# Fitting a nanobody to a GIY-YIG domain-containing protein

The site on this GIY-YIG domain-containing protein mixes charge with grease. Its helices display tryptophan and leucine among arginines, while a nearby strand presents glutamates, tyrosines and an exposed backbone edge. A binder has to cover the nonpolar surfaces while accommodating charges of both signs.

Target sequence: MQEHVYWVYILFDTRAGETYIGVTNDLKRRVFEHKMELISGFTKDKHIHKLGYYEEYKYIDNAIAREKALKKWKRAWKYRLIESMNPEWKDLASDLDEYIANVSGV

Starting nanobody (VHH): EVQLQASGGGLVQPGGSLRLSCAASGITSRIIELSWYRQAPGKQREVVATILSDGVPLYQDSVEGRFTISRDMAKNTVYLQMNSLKPEDTAVYFCNALVVGGFYSNYWGQGTQVTVSS

Computed backbone of the complex, before any changes:
């Protein structure tokens, strides 16, 4: 595979709760790693592991710039952004395969 | 190629008003988010207002009630109506568009100077 894909994503613990913003080249694996860290008690901070929102980028510099911008957003703004894709605050990790198939299939 | 052209800046007295416009050209993808940022001398660029794809506007606390973001989707143009301007609003103002067509992409306009002084 020569083409690279990058993801900006937002994790959450509860509706209107704590959030975590990251960049990765493998969203499914990264979300799985966050969930494994929670289960093992590996991270002691937020226990933030549900996938609330994501954006797919072709170029890493654009993904990094977006991540930095979102980290400066107010909490309420991040909640509205999540709701624009995920109004019911579901854990989108269970839908990743379906979402990817729909985007690439059409 | 997507290009953003911001205009409408100028010199005004405190209490005055300005209307910024940002016209996007070359848009072939769906617009997700349109935003205004500003950068004062010696400060980091900060978001001022954002309008999301569902039309909901979001404002920085320091401008809420004074500034109004709006959009004309037929013209791919975002506006910032700035009322009750204060010297603290002096900055270069930039527009930004987030679009998606398979991949997400951000585009920045050139800045337009807003100066509020007595």

Numbering runs sequentially along each chain, not by an antibody scheme. All structures and binding outcomes here are computed, and none has been measured.

In the starting model, the binder's CDR2 and adjoining framework lie over target K74, W77, R80 and L81. CDR1 reaches target R66, and CDR3 runs along the strand carrying target E55, E56 and Y57. Each variant is made from the best design so far and compared with it.

## D54→W

In silico, D54→W should lower affinity for the target. The CDR2 aspartate only grazes target R80, whereas the tryptophan lies against target E83 and S84. Covering such polar groups with a large ring may cost more in lost hydration than it returns in packing.

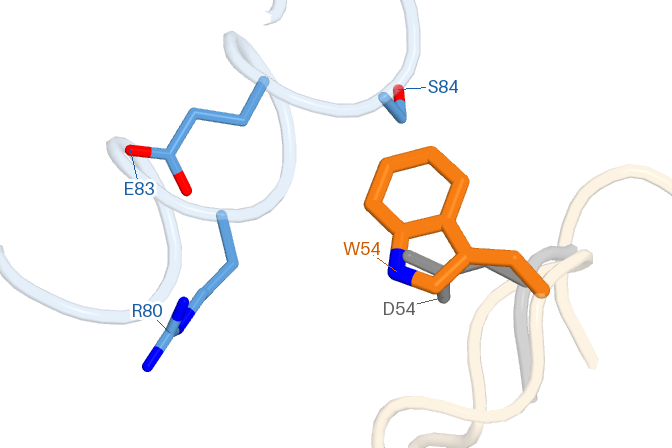
Binder D54→W near target R80, E83 and S84, with the old side chain gray, the new one orange and target residues blue. The close-ups each come from a single predicted structure, whose polar contacts are dashed; the text counts only contacts that most of the models share.

## E33→L

All told, the E33→L variant is predicted to bind more weakly. In CDR1, E33 forms a salt bridge with target R66 and rests against target W73. Leucine makes only glancing contacts, and binder L52 also loses touch with target L81. Either change could contribute in this background.

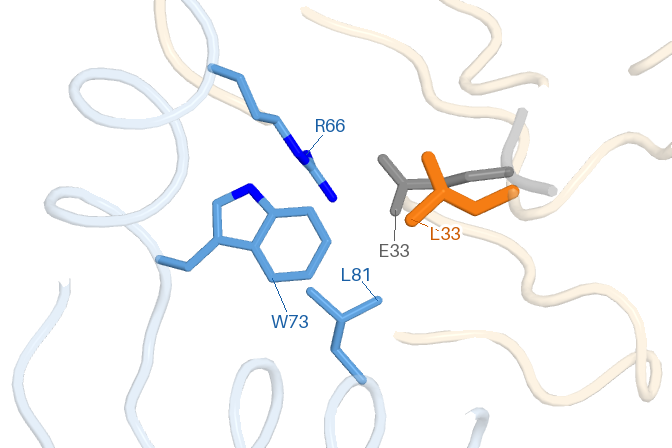
Binder E33→L with target R66, W73 and L81.

## F103→L

The binder is altered by F103→L, and its predicted grip loosens. The CDR3 phenylalanine spreads across target V5, E56, Y57 and K58, but leucine reaches only E56, and binder Y104 stops packing against that glutamate. The smaller, branched side chain apparently cannot cover what a flat ring does.

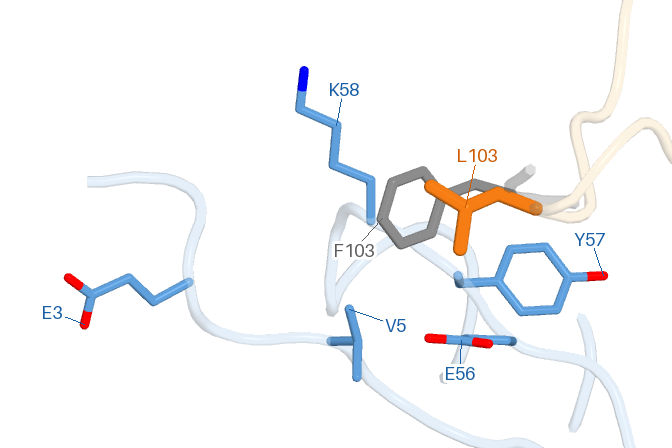
Binder F103→L among target E3, V5, E56, Y57 and K58.

## L52→Q + F103→Y

L52→Q + F103→Y probably leaves predicted binding about as tight, and the pair is not kept. In CDR2, glutamine largely gives up leucine's packing against target R80 and L81, while in CDR3 tyrosine preserves the phenylalanine's contacts. Both mutations may be tolerated, or a gain from one may hide a loss from the other.

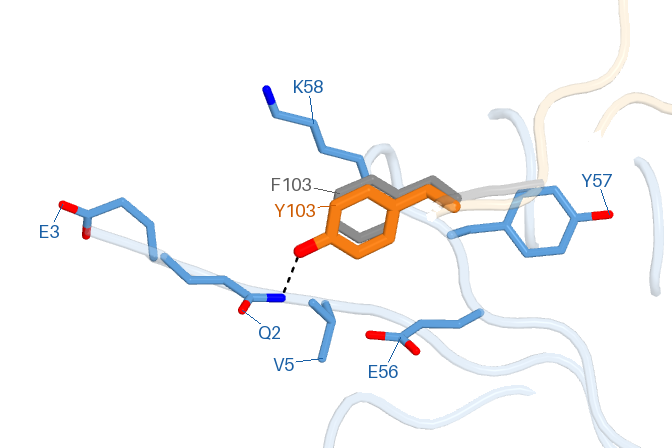
Binder F103→Y among target V5, E56, Y57 and K58.

## L58→Y

By computation, L58→Y should lower affinity. This CDR2 leucine sits against target W77 and R80, and the tyrosine cannot be placed reliably. The longer, more rigid side chain may not fit there, although without a dependable position that remains a guess.

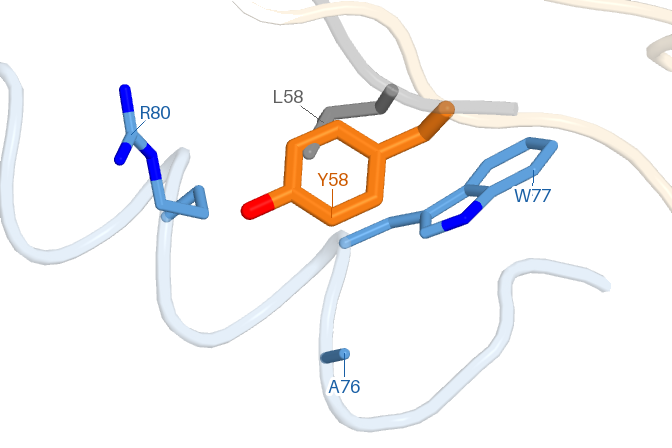
Binder L58→Y beside target A76, W77 and R80.

## Y104→N

Overall, the Y104→N variant is predicted to bind far more weakly. In CDR3, Y104 lies along target E55, E56 and Y57 and makes a main-chain hydrogen bond with the backbone of E56. The model finds no settled position for asparagine. Its low preference for extended strand conformations may undermine that backbone pairing.

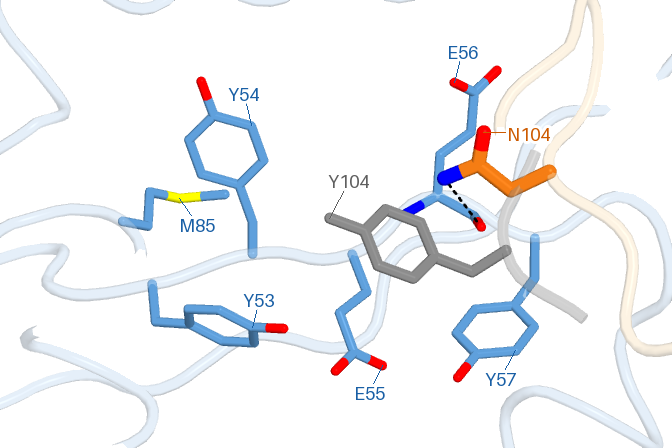
Binder Y104→N along target E55, E56 and Y57.

## Y104→T

With Y104→T, the binder's modelled grip stays much as it was. Threonine keeps the backbone pairing with target E56 and the contact with target Y57, trading the ring's other packing for a further hydrogen bond to the E56 backbone. A small, strand-favoring residue thus seems able to stand in for the aromatic one. The best design so far retains Y104.

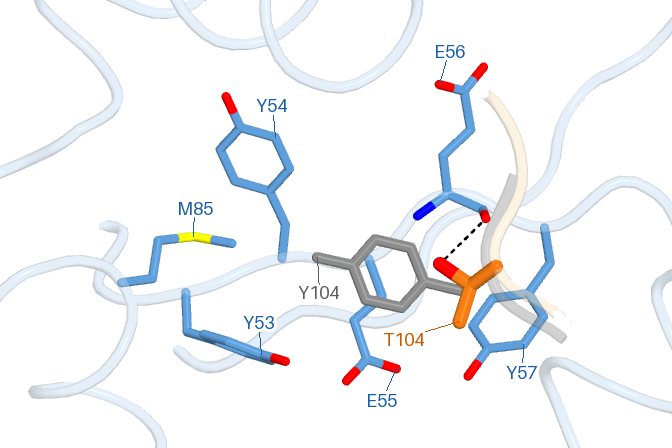
Binder Y104→T along target E55, E56 and Y57.

## F103→E

F103→E is expected to leave the binder holding the target less tightly. The ring's contacts with target V5, E56, Y57 and K58 give way to a glutamate whose position is uncertain. As with leucine, the missing ring is a plausible cause, and a negative charge near target E56 could add to the cost.

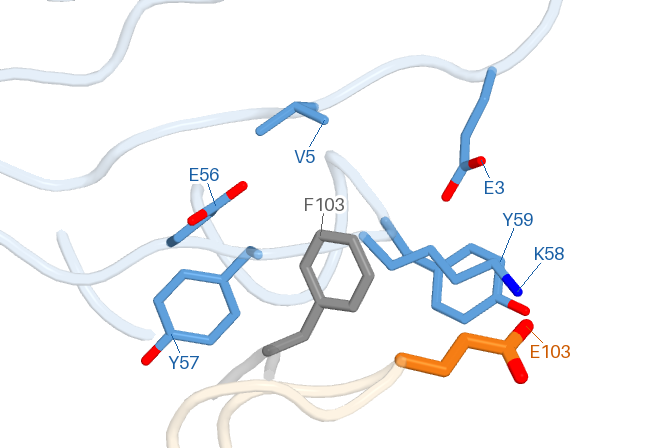
The F103→E variant laid onto the earlier design's pose, with target E3, V5, E56, Y57 and K58.

## L98→D + G102→Y

In silico, L98→D + G102→Y should reduce affinity. In CDR3, L98 only brushes the target. Aspartate gains a salt bridge to target R66 and a hydrogen bond to target Y57, but sits close to the like charge of target E55. Binder Y102 finds no lasting partner, where glycine lightly touched target E56.

Elsewhere, binder V47 gains contact with target W73 and binder L52 loses target L81. Repulsion may outweigh the new bonds, but the two mutations cannot be judged separately.

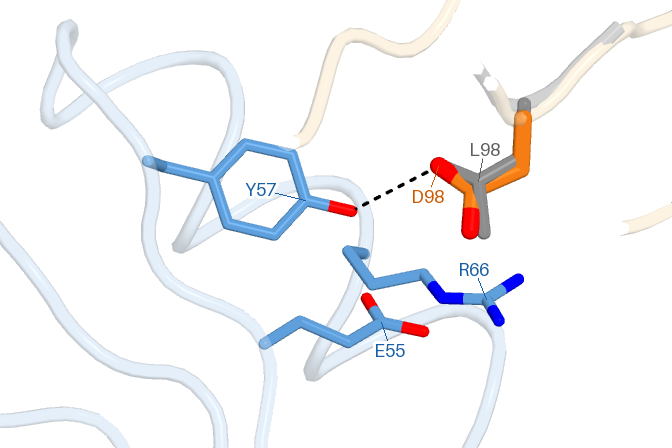
Binder L98→D with target E55, Y57 and R66.

## L52→I

On balance, the L52→I variant is predicted to bind about the same. Isoleucine meets target R80 and L81 just as leucine does, as one might expect from a hydrocarbon side chain of equal size. The starting sequence remains the best design so far.

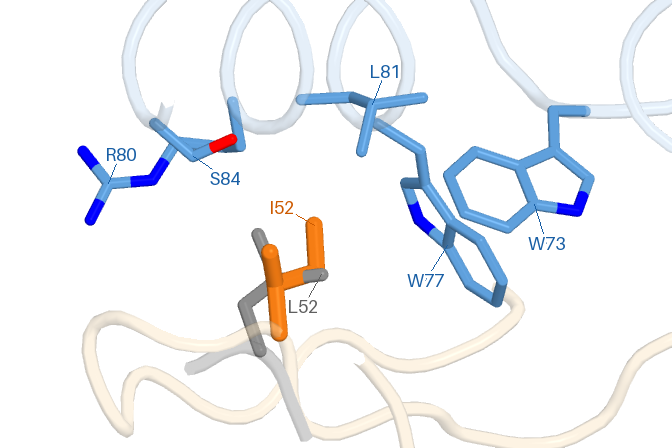
Binder L52→I near target W73, W77, R80, L81 and S84.

## V100→K + G102→R

The binder is altered by V100→K + G102→R, and its predicted grip tightens. The contacts do little to explain this. Neither valine nor lysine at binder position 100 engages the target steadily, and R102 merely skims target E56 and V103, where glycine skimmed E56. Extra positive charge in CDR3 may complement the acidic strand at longer range, though neither mutation can be credited alone. Both are carried forward.

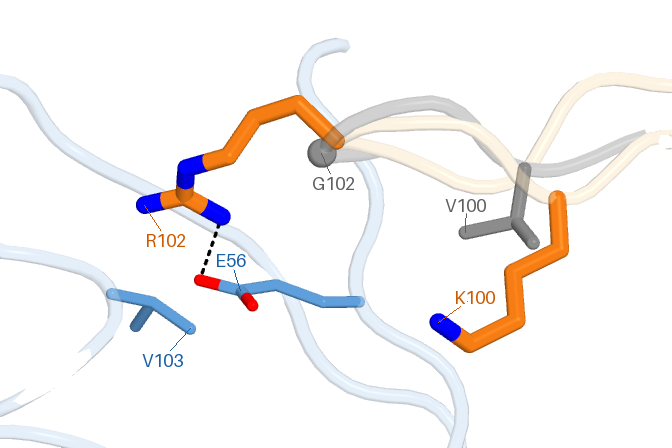
Binder V100→K + G102→R with target E56 and V103.

## Y104→T alongside K100 and R102

In this background, Y104→T is expected to leave the binder holding on more tightly. Threonine again keeps the backbone pairing with target E56, adds a hydrogen bond to that backbone and touches target Y57. The gains elsewhere are new: binder R102 forms a salt bridge with target E3, and binder L58 reaches target W73.

The smaller residue may let the loop settle where the arginine can be useful, which would explain why the same mutation is neutral with glycine at position 102. T104 is kept.

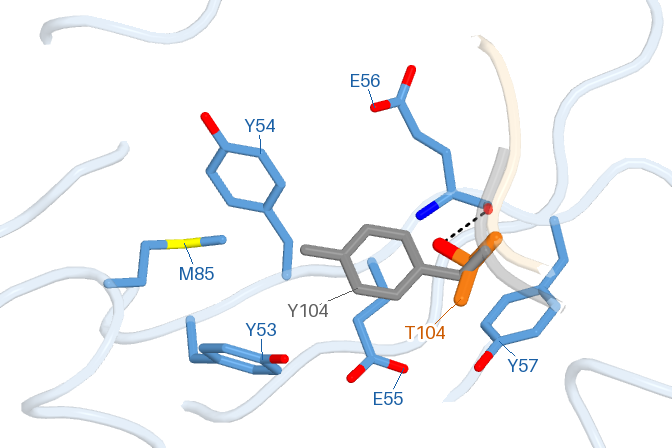
Binder Y104→T beside target Y53, E55, E56 and Y57.

## R102→M

By computation, R102→M should lower affinity sharply. The arginine now makes salt bridges with target E3 and E56, and both leans on target V103 and hydrogen-bonds to its backbone. Methionine replaces all this with packing against target V106, while binder L58 loses target W73. A long, flexible side chain appears to be insufficient without the charge and hydrogen-bond donors at its tip.

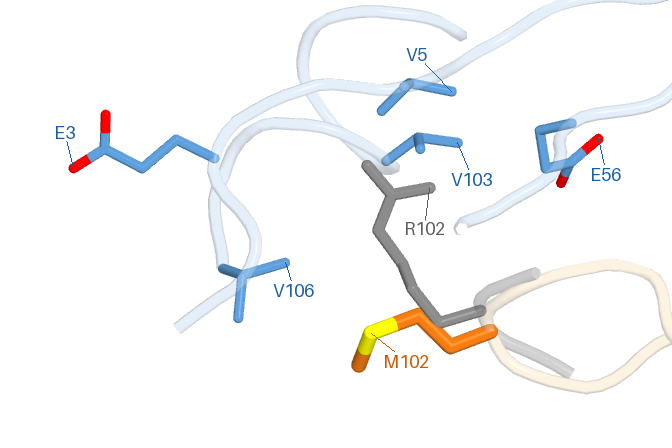
Binder R102→M among target E3, E56, V103 and V106.

## D54→N

All told, the D54→N variant is predicted to bind more strongly, and it becomes the best design so far. By this stage the aspartate rests against target S84, and asparagine does the same. Binder Y59 even loses its backbone hydrogen bond to target K74, so the contacts do not account for the gain. Removing a negative charge near target E83, without adding tryptophan's bulk, is a reasonable explanation.

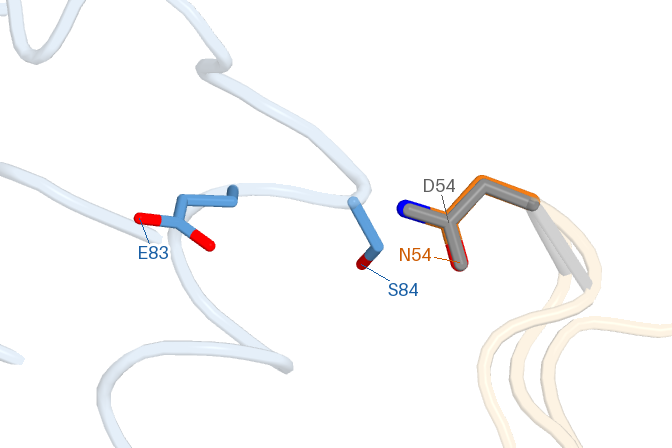
Binder D54→N beside target E83 and S84.

## L52→F

With L52→F, the binder's modelled grip loosens. Phenylalanine keeps target R80 and L81 and extends to target W73 and S84, and binder K100 gains a hydrogen bond to target Y99. Binder E33 also escapes the nearby charge of target E55. However, binder L58 loses its contact with target W73, so the ring may be crowding its neighbors. Touching more of the target does not guarantee a better fit.

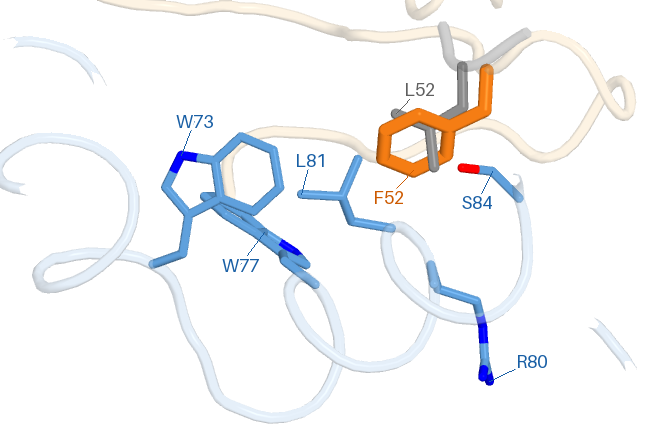
Binder L52→F among target W73, W77, R80, L81 and S84.

## E33→L alongside N54, K100, R102 and T104

Here E33→L probably leaves predicted binding just as tight, and it is not adopted. The glutamate still bridges to target R66, but now lies near target E55 and no longer rests on target W73. Leucine only grazes R66 and W73. Removing an attraction and a repulsion together may come out even, unlike in the starting design, where E33 seems better placed.

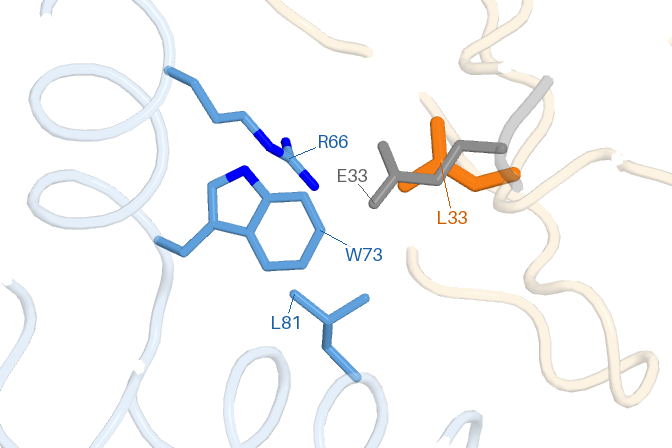
Binder E33→L near target R66, W73 and L81.

## N54→T + L98→R

In silico, N54→T + L98→R should lower affinity. Threonine keeps asparagine's contact with target S84. Arginine, replacing a leucine that hardly meets the target, hydrogen-bonds to target Y57 but presses against the like charge of target R66. With target E55 and R66 both nearby, either charge at binder position 98 may meet repulsion, although the threonine could also be responsible for this loss.

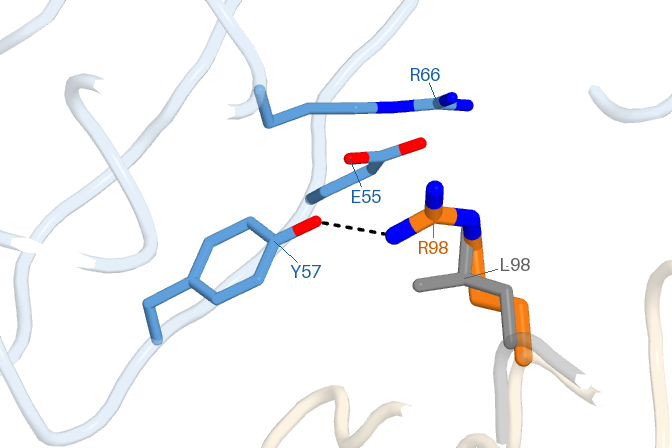
Binder L98→R with target E55, Y57 and R66.

## V99→L

Overall, the V99→L variant is predicted to bind much the same, and valine stays. Neither side chain at this CDR3 position makes a persistent contact with the target, so the extra carbon presumably has nothing to add.

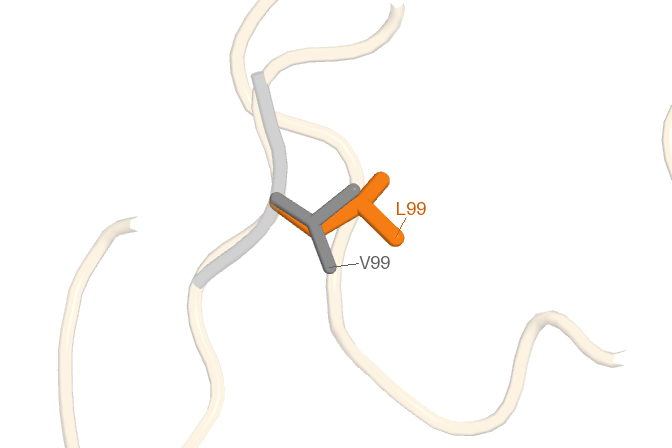
Binder V99→L, with no target residue close enough to be drawn.

## What this target wants from a binder

The best design overall carries D54→N + V100→K + G102→R + Y104→T. It is predicted to bind far better than the starting nanobody, and its interface is modelled with confidence.

Final sequence: EVQLQASGGGLVQPGGSLRLSCAASGITSRIIELSWYRQAPGKQREVVATILSNGVPLYQDSVEGRFTISRDMAKNTVYLQMNSLKPEDTAVYFCNALVKGRFTSNYWGQGTQVTVSS

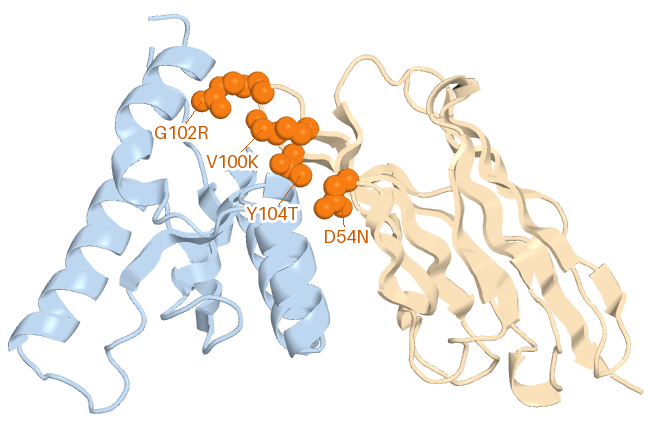
The final complex, with the target pale blue, the binder pale orange and the side chains that differ from the start as orange spheres.

The predictions favor a CDR3 that pairs with the target's strand and brings positive charge to its acidic surroundings. In the final model, binder K100 and R102 both form salt bridges with target E56, although only the arginine has been probed on its own. Binder position 103 appears to need an aromatic ring over target V5 and E56 to K58. At binder position 104, threonine preserves the backbone pairing and is favored over tyrosine once the basic residues are present.

Against the helices, the models favor moderately sized aliphatic side chains, with binder L52 on target R80 and L81, and binder L58 on target W73, W77 and R80. Small, neutral asparagine suits binder position 54. Binder V47 and V56 add packing and binder D61 pairs with target K74, though these three are untested. The bridge from binder E33 to target R66 persists but looks dispensable in the final background.

The predictions argue against large rings at binder positions 52, 54 and 58, against losing the ring at 103, and most strongly against methionine at 102 or asparagine at 104. Charge at position 98 is also suspect, though it appears only in paired mutations. Finally, both E33→L and Y104→T fare differently in different backgrounds, so a mutation is worth revisiting after the interface around it changes.